Engineer: The target is a transcription elongation factor from Rhodobacterales, possibly a single domain of it: MDKQALKAAMLALEAAELQEAREHYEAYLQESRLAENEPHERDEMASARIAADLAHGFDAPIHDHEAKIMALRDMDFAPRDSVGPGAVVSWNGRNFVVAVATQRFEVDGETYMGISMDSPVYRKIDGLAAGETFEMNGIEITLDRVV

The starting nanobody, numbered sequentially along its chain, is: EVQLVESGGGLVQAGDSLRLSCTASGRTSDIDATAWFRQAPGKEREFVSVIMFLFGGADYADSVRGRFSISADSAKNTVYLQMNSLKPEDTAVYYCAVDTKWDFGWLDSASDYDHWGQGTQVTVSS

Analyst: All structures and outcomes here come from computed predictions, not from measurements of binding.

Engineer: How does the binder fare with L to W at position 54 in CDR2 and D to G at position 103 in CDR3?

Analyst: It ranks far lower, so the start remains the parent sequence. Binder L54 rests against target V121 and shares a backbone hydrogen bond with it, while binder D103 only grazes target N92. The candidate has no reliable pose. Tryptophan may crowd the backbone pairing, or glycine may loosen CDR3, but their effects cannot be separated.

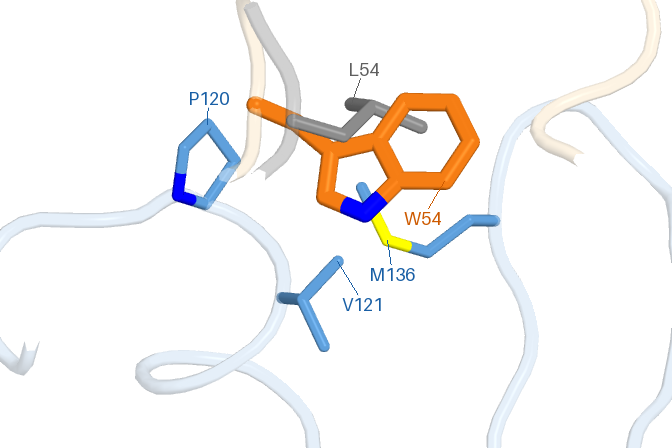
L to W at position 54, overlaid on the parent's pose, with the old side chain gray, the new one orange and target P120, V121 and M136 blue. Each close-up shows one of several predicted models, with close polar atoms joined by dashes; the description keeps to bonds found in a majority of the models.

Engineer: What about F to I at position 53, in CDR2?

Analyst: That is predicted to be deleterious and is dropped. Binder F53 hardly reaches target P120, yet the isoleucine candidate cannot be placed with confidence. The ring might support the loop's shape, though the contacts do not explain the loss.

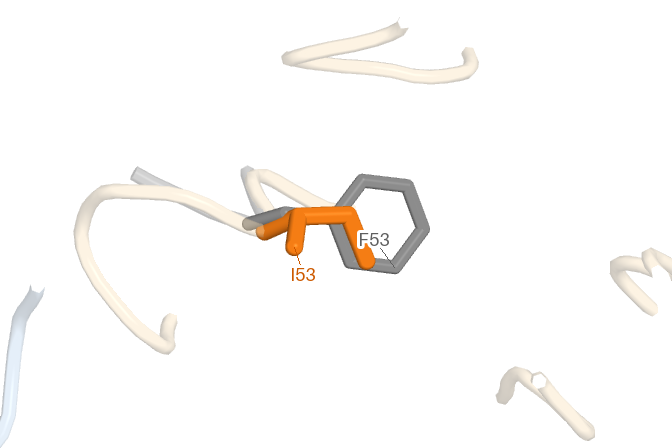
F to I at position 53, overlaid on the parent's pose, with no target residue near enough to draw.

Engineer: And D to S at position 59, also in CDR2?

Analyst: The modelled interaction gets stronger, and this becomes the parent sequence. Serine lies against target Q103 as aspartate does, and binder F55 gains contact with target M113. A small, uncharged side chain may be easier to accommodate here, letting CDR2 settle against the target.

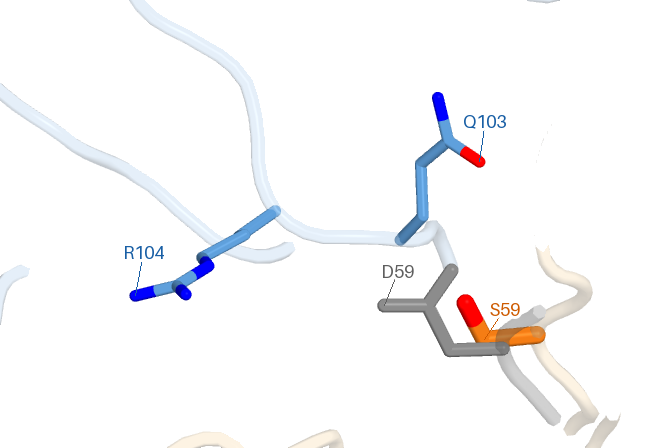
D to S at position 59, with target Q103 and R104.

Engineer: What does W to F at position 102 do in CDR3?

Analyst: It is predicted to be neutral, so tryptophan stays. Either ring packs against target M136 and N137, suggesting that the smaller one covers this patch adequately. Binder L54 loses contact with target P120 at no evident cost.

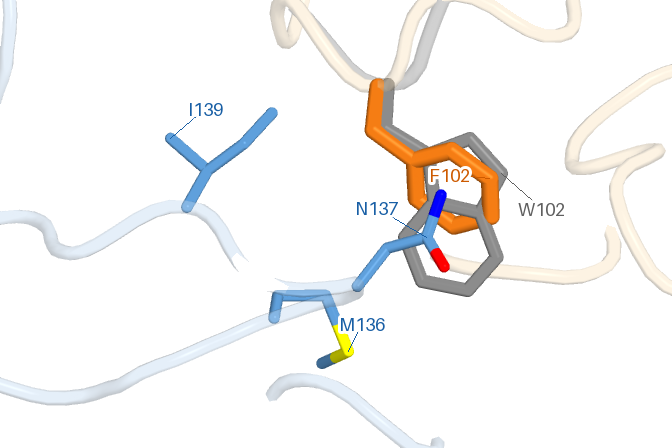
W to F at position 102, with target M136, N137 and I139.

Engineer: Suppose CDR2 takes L to S at position 54 and F to T at position 55.

Analyst: The pair is computed to be favorable, and both enter the parent sequence. Binder position 54 gives up target P120 but keeps its backbone hydrogen bond to V121. Binder position 55 loses target F96, M113 and V121, while retaining I115 and its backbone bond to S116. Smaller side chains may let the backbones pair more comfortably despite the lost hydrophobic packing, though neither mutation can be credited alone.

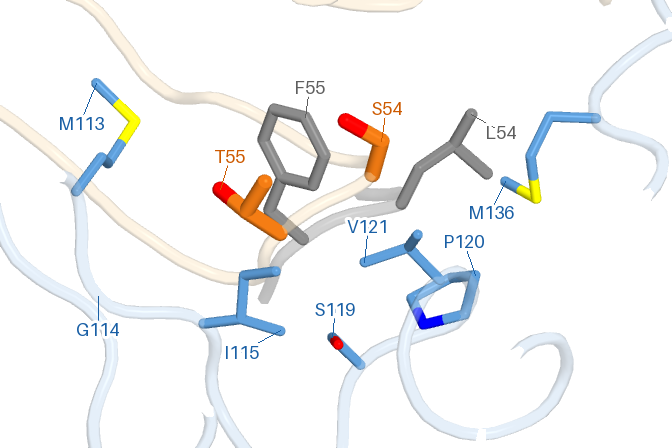
L to S at position 54 and F to T at position 55, with target residues including M113, I115, P120 and V121.

Engineer: How about S to K at position 54?

Analyst: That candidate ranks far lower and is discarded. The parent's serine bonds through its backbone to target V121, whereas lysine yields no dependable pose. A long, charged side chain probably fits poorly on this largely nonpolar surface.

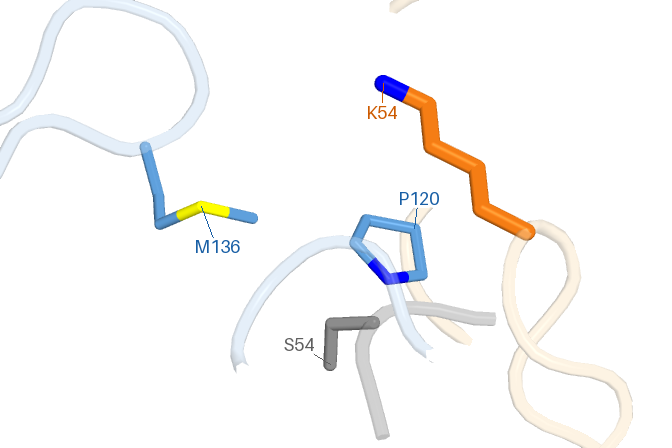
S to K at position 54, overlaid on the parent's pose, with target P120 and M136.

Engineer: What happens with G to N at position 56, further along CDR2?

Analyst: The ranking is about the same, and glycine is retained. It only skims target A101 and S119, while asparagine makes fuller contact with S119. There seems to be room for a polar side chain, but little reward for it.

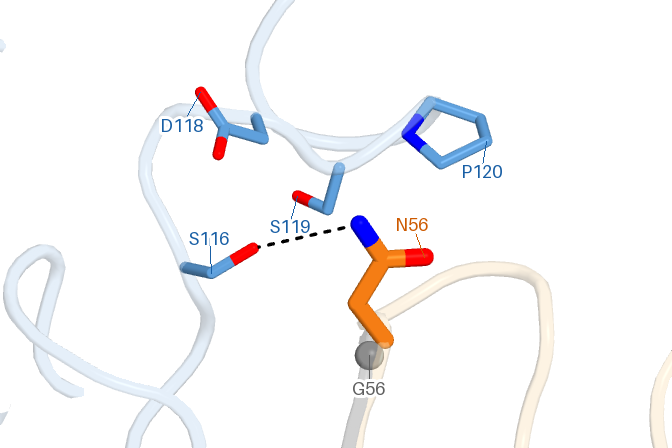
G to N at position 56, with target S116, D118, S119 and P120.

Engineer: And S to A at position 29 in CDR1, with G to S at position 105 in CDR3?

Analyst: Together they are predicted to be neutral, and neither is kept. Binder position 29 has no lasting target contact in either form, and position 105 just brushes target R94 before and after. Both appear peripheral to the interface.

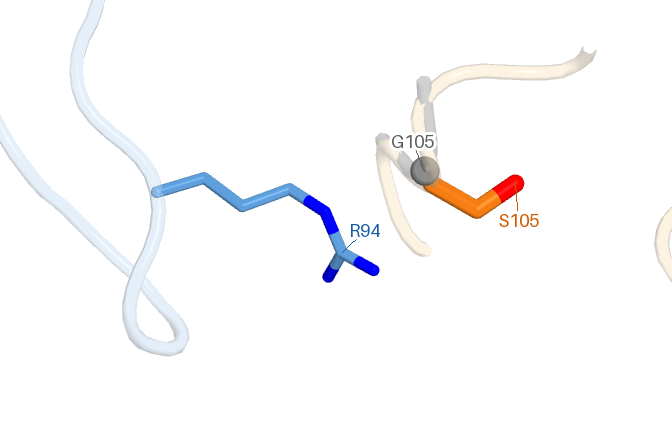
G to S at position 105, with target R94.

Engineer: What if CDR3 combines W to F at position 102 with W to D at position 106?

Analyst: That is computed to be strongly unfavorable, so the parent sequence stands. In the parent, binder W102 meets target M136 and N137, and binder W106 spreads across target R94, R104, T111 and M113. No trustworthy pose emerges for the candidate. Since phenylalanine at 102 alone is neutral in an earlier parent, suspicion falls on position 106. Aspartate could attract the arginines, but it cannot replace a broad ring lying against their side chains and the methionine.

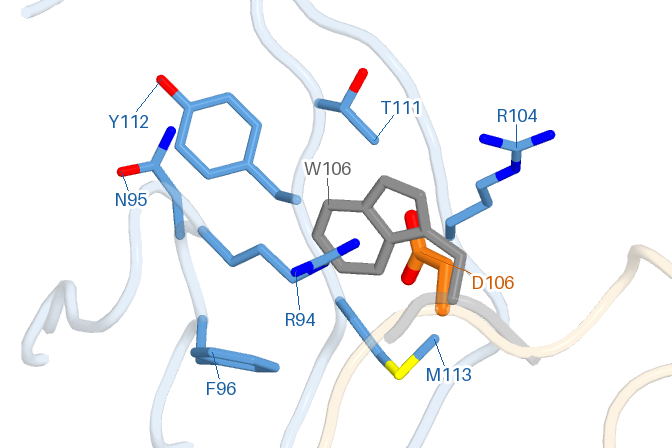
W to D at position 106, overlaid on the parent's pose, with target residues including R94, R104, T111 and M113.

Engineer: How does D to E at position 103 compare?

Analyst: The modelled interaction is essentially unchanged, and aspartate stays. It grazes target N92 and R94, while the longer glutamate, with the same charge, grazes only R94. Binder framework residue R65 gains a backbone hydrogen bond to target H24 without a clear benefit.

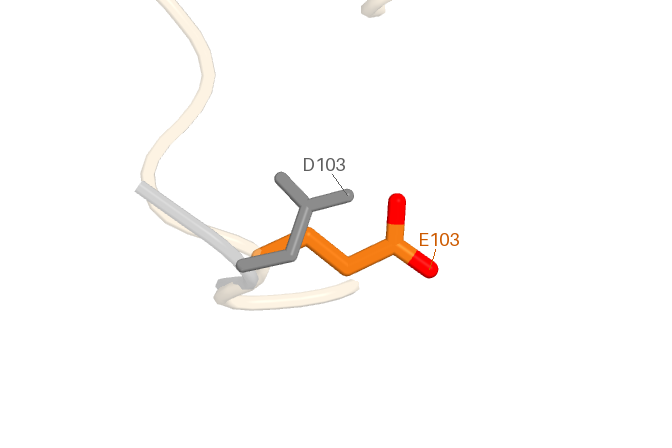
D to E at position 103, with no target residue near enough to draw.

Engineer: What comes of T to F at position 55 together with W to P at position 102?

Analyst: The candidate ranks about level and is not adopted. Phenylalanine recovers target F96, M113 and V121, keeping I115 and the backbone bond to S116. Proline holds target M136 and trades N137 for I139, while binder D30 and D32 pick up hydrogen bonds to target N137. However, binder M52 loses target M113, and binder F104 loses target V121. The gains and losses may cancel.

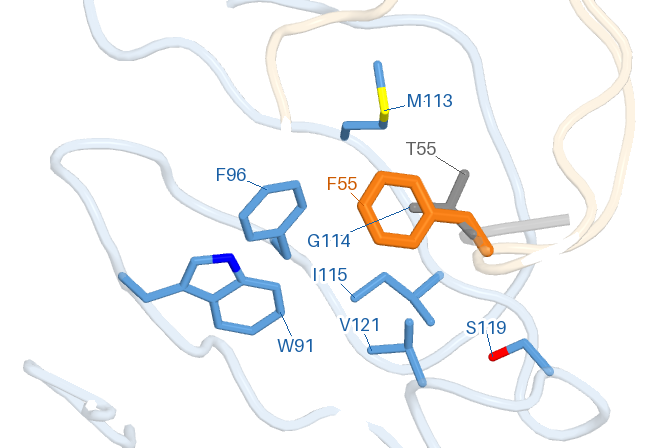
T to F at position 55, with target residues including F96, M113, I115 and V121.

Engineer: Take M to L at position 52 and T to P at position 55, both in CDR2.

Analyst: These are predicted to be highly deleterious and are left behind. In the parent, binder M52 leans on target M113, and binder T55 contacts target I115 and bonds to the S116 backbone. The candidate's placement is uncertain. Proline restricts the backbone and lacks an amide hydrogen, so it could disrupt that pairing, but the branched leucine may also contribute.

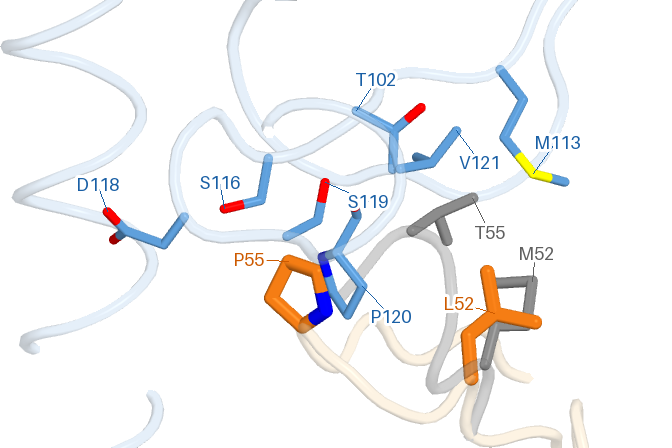
M to L at position 52 and T to P at position 55, overlaid on the parent's pose, with target residues including M113, S116 and V121.

Engineer: And T to N at position 55 alone?

Analyst: The modelled interaction gets weaker, so threonine remains. Both residues touch target I115 and make the backbone bond to S116, so the contacts offer no explanation. Threonine's branching may better suit an extended backbone, and its methyl group the neighboring isoleucine.

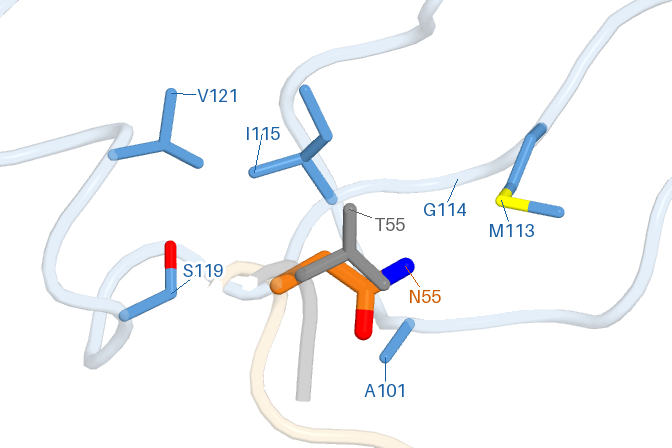
T to N at position 55, with target residues including M113, G114 and I115.

Engineer: What about L to F at position 107, in CDR3?

Analyst: It ranks higher and becomes the parent sequence. Neither side chain makes persistent contact with the target, leaving the gain unexplained. One possibility is that phenylalanine steadies the loop carrying binder F104 and W106.

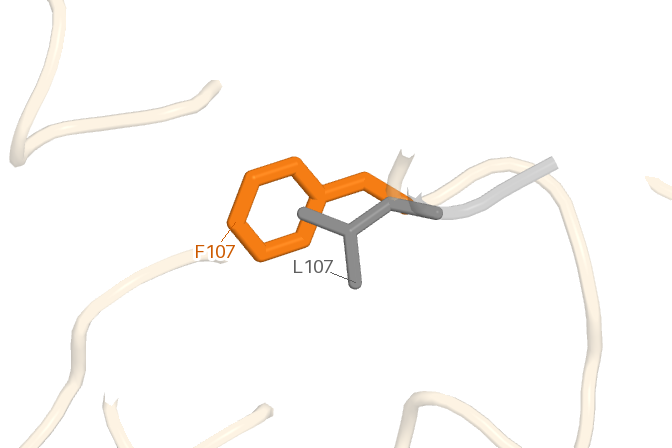
L to F at position 107, with no target residue near enough to draw.

Engineer: How does S to K at position 54 fare in this parent?

Analyst: It is again computed to be strongly unfavorable, and serine stays. The parent has the backbone bond to target V121, while the lysine candidate has no reliable placement. The same result in both backgrounds points to a local problem of size or charge.

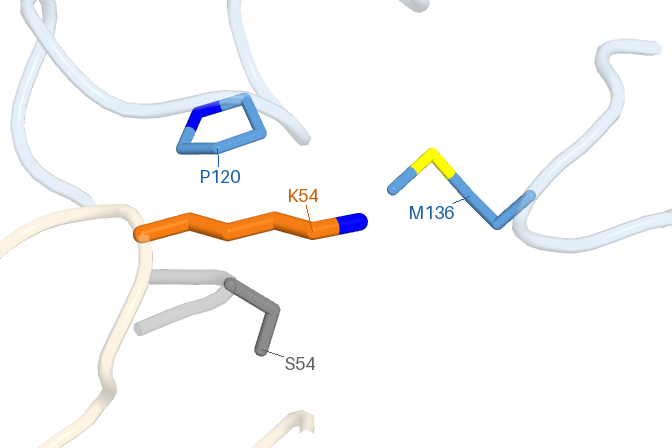
S to K at position 54, overlaid on the parent's pose, beside target P120 and M136.

Engineer: And W to F at position 102 in this background?

Analyst: It is once more predicted to be neutral and is not carried forward. Contact with target M136 and N137 survives the smaller ring. This supports the inference that losing binder W106 is what harms the earlier double mutation.

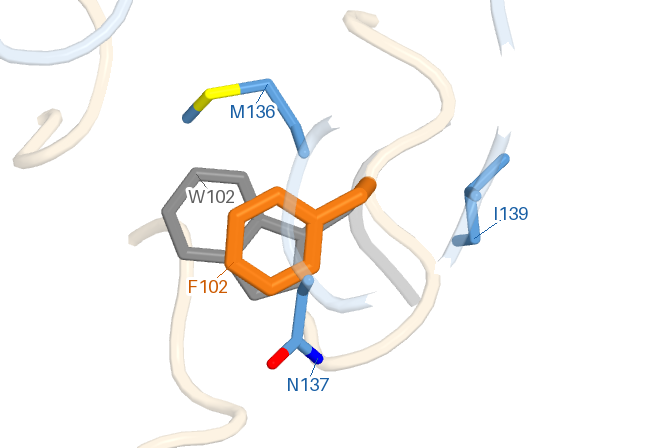
W to F at position 102, beside target M136, N137 and I139.

Engineer: What does G to I at position 57 do in CDR2?

Analyst: The modelled interaction gets much weaker, so glycine is kept. Glycine scarcely meets target A101, whereas isoleucine presses against target M113 and I115, and binder T55 gains target V121. Over in CDR3, however, binder F104 loses target F96 and binder W106 loses target Y112. The added bulk may shift the binder enough to unseat those rings, or the loop may need glycine's flexibility.

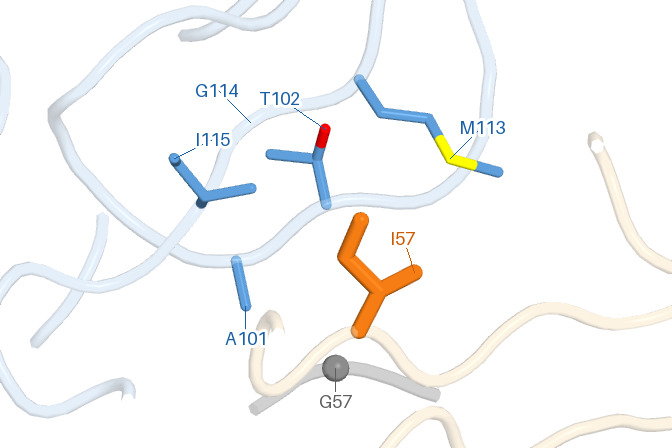
G to I at position 57, with target residues including A101, M113 and I115.

Engineer: Which design is best overall?

Analyst: The one carrying L to S at position 54, F to T at position 55, D to S at position 59 and L to F at position 107. It ranks far higher than the start, and its interface is predicted with confidence.

Its sequence is: EVQLVESGGGLVQAGDSLRLSCTASGRTSDIDATAWFRQAPGKEREFVSVIMFSTGGASYADSVRGRFSISADSAKNTVYLQMNSLKPEDTAVYYCAVDTKWDFGWFDSASDYDHWGQGTQVTVSS

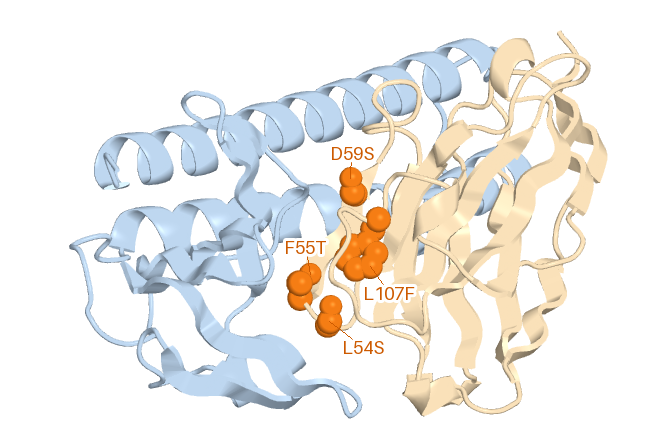
The whole final complex, with the target pale blue, the binder pale orange and side chains that differ from the start as orange spheres.

Engineer: So what does this target want from a binder?

Analyst: The predictions favor a compact CDR2 whose backbone, at S54 and T55, pairs with target V121 and S116. Small hydroxyl side chains suit that pair of positions, although phenylalanine at 55 is tolerated alongside proline at 102. Binder M52 covers target M113, and serine is preferred to aspartate at binder position 59, beside target Q103.

In CDR3 they favor aromatic packing. Binder F104 sits among target W91, F96, V121, M136 and I141, and binder W106 spans target R94, R104, T111, Y112 and M113. Binder position 102 accepts tryptophan or phenylalanine, and phenylalanine at 107 seems to help indirectly. Modelled salt bridges join binder D108 to target R104 and binder R65 to target E17, though no mutation tests these or binder F104.

In the binder, the predictions disfavor lysine at 54, asparagine at 55 and isoleucine at 53 or 57. Tryptophan at 54, proline at 55 and aspartate at 106 are also suspect, on the evidence of paired mutations. Overall, they favor preserving the CDR2 backbone pairing and the seating of the CDR3 rings over simply adding contacts.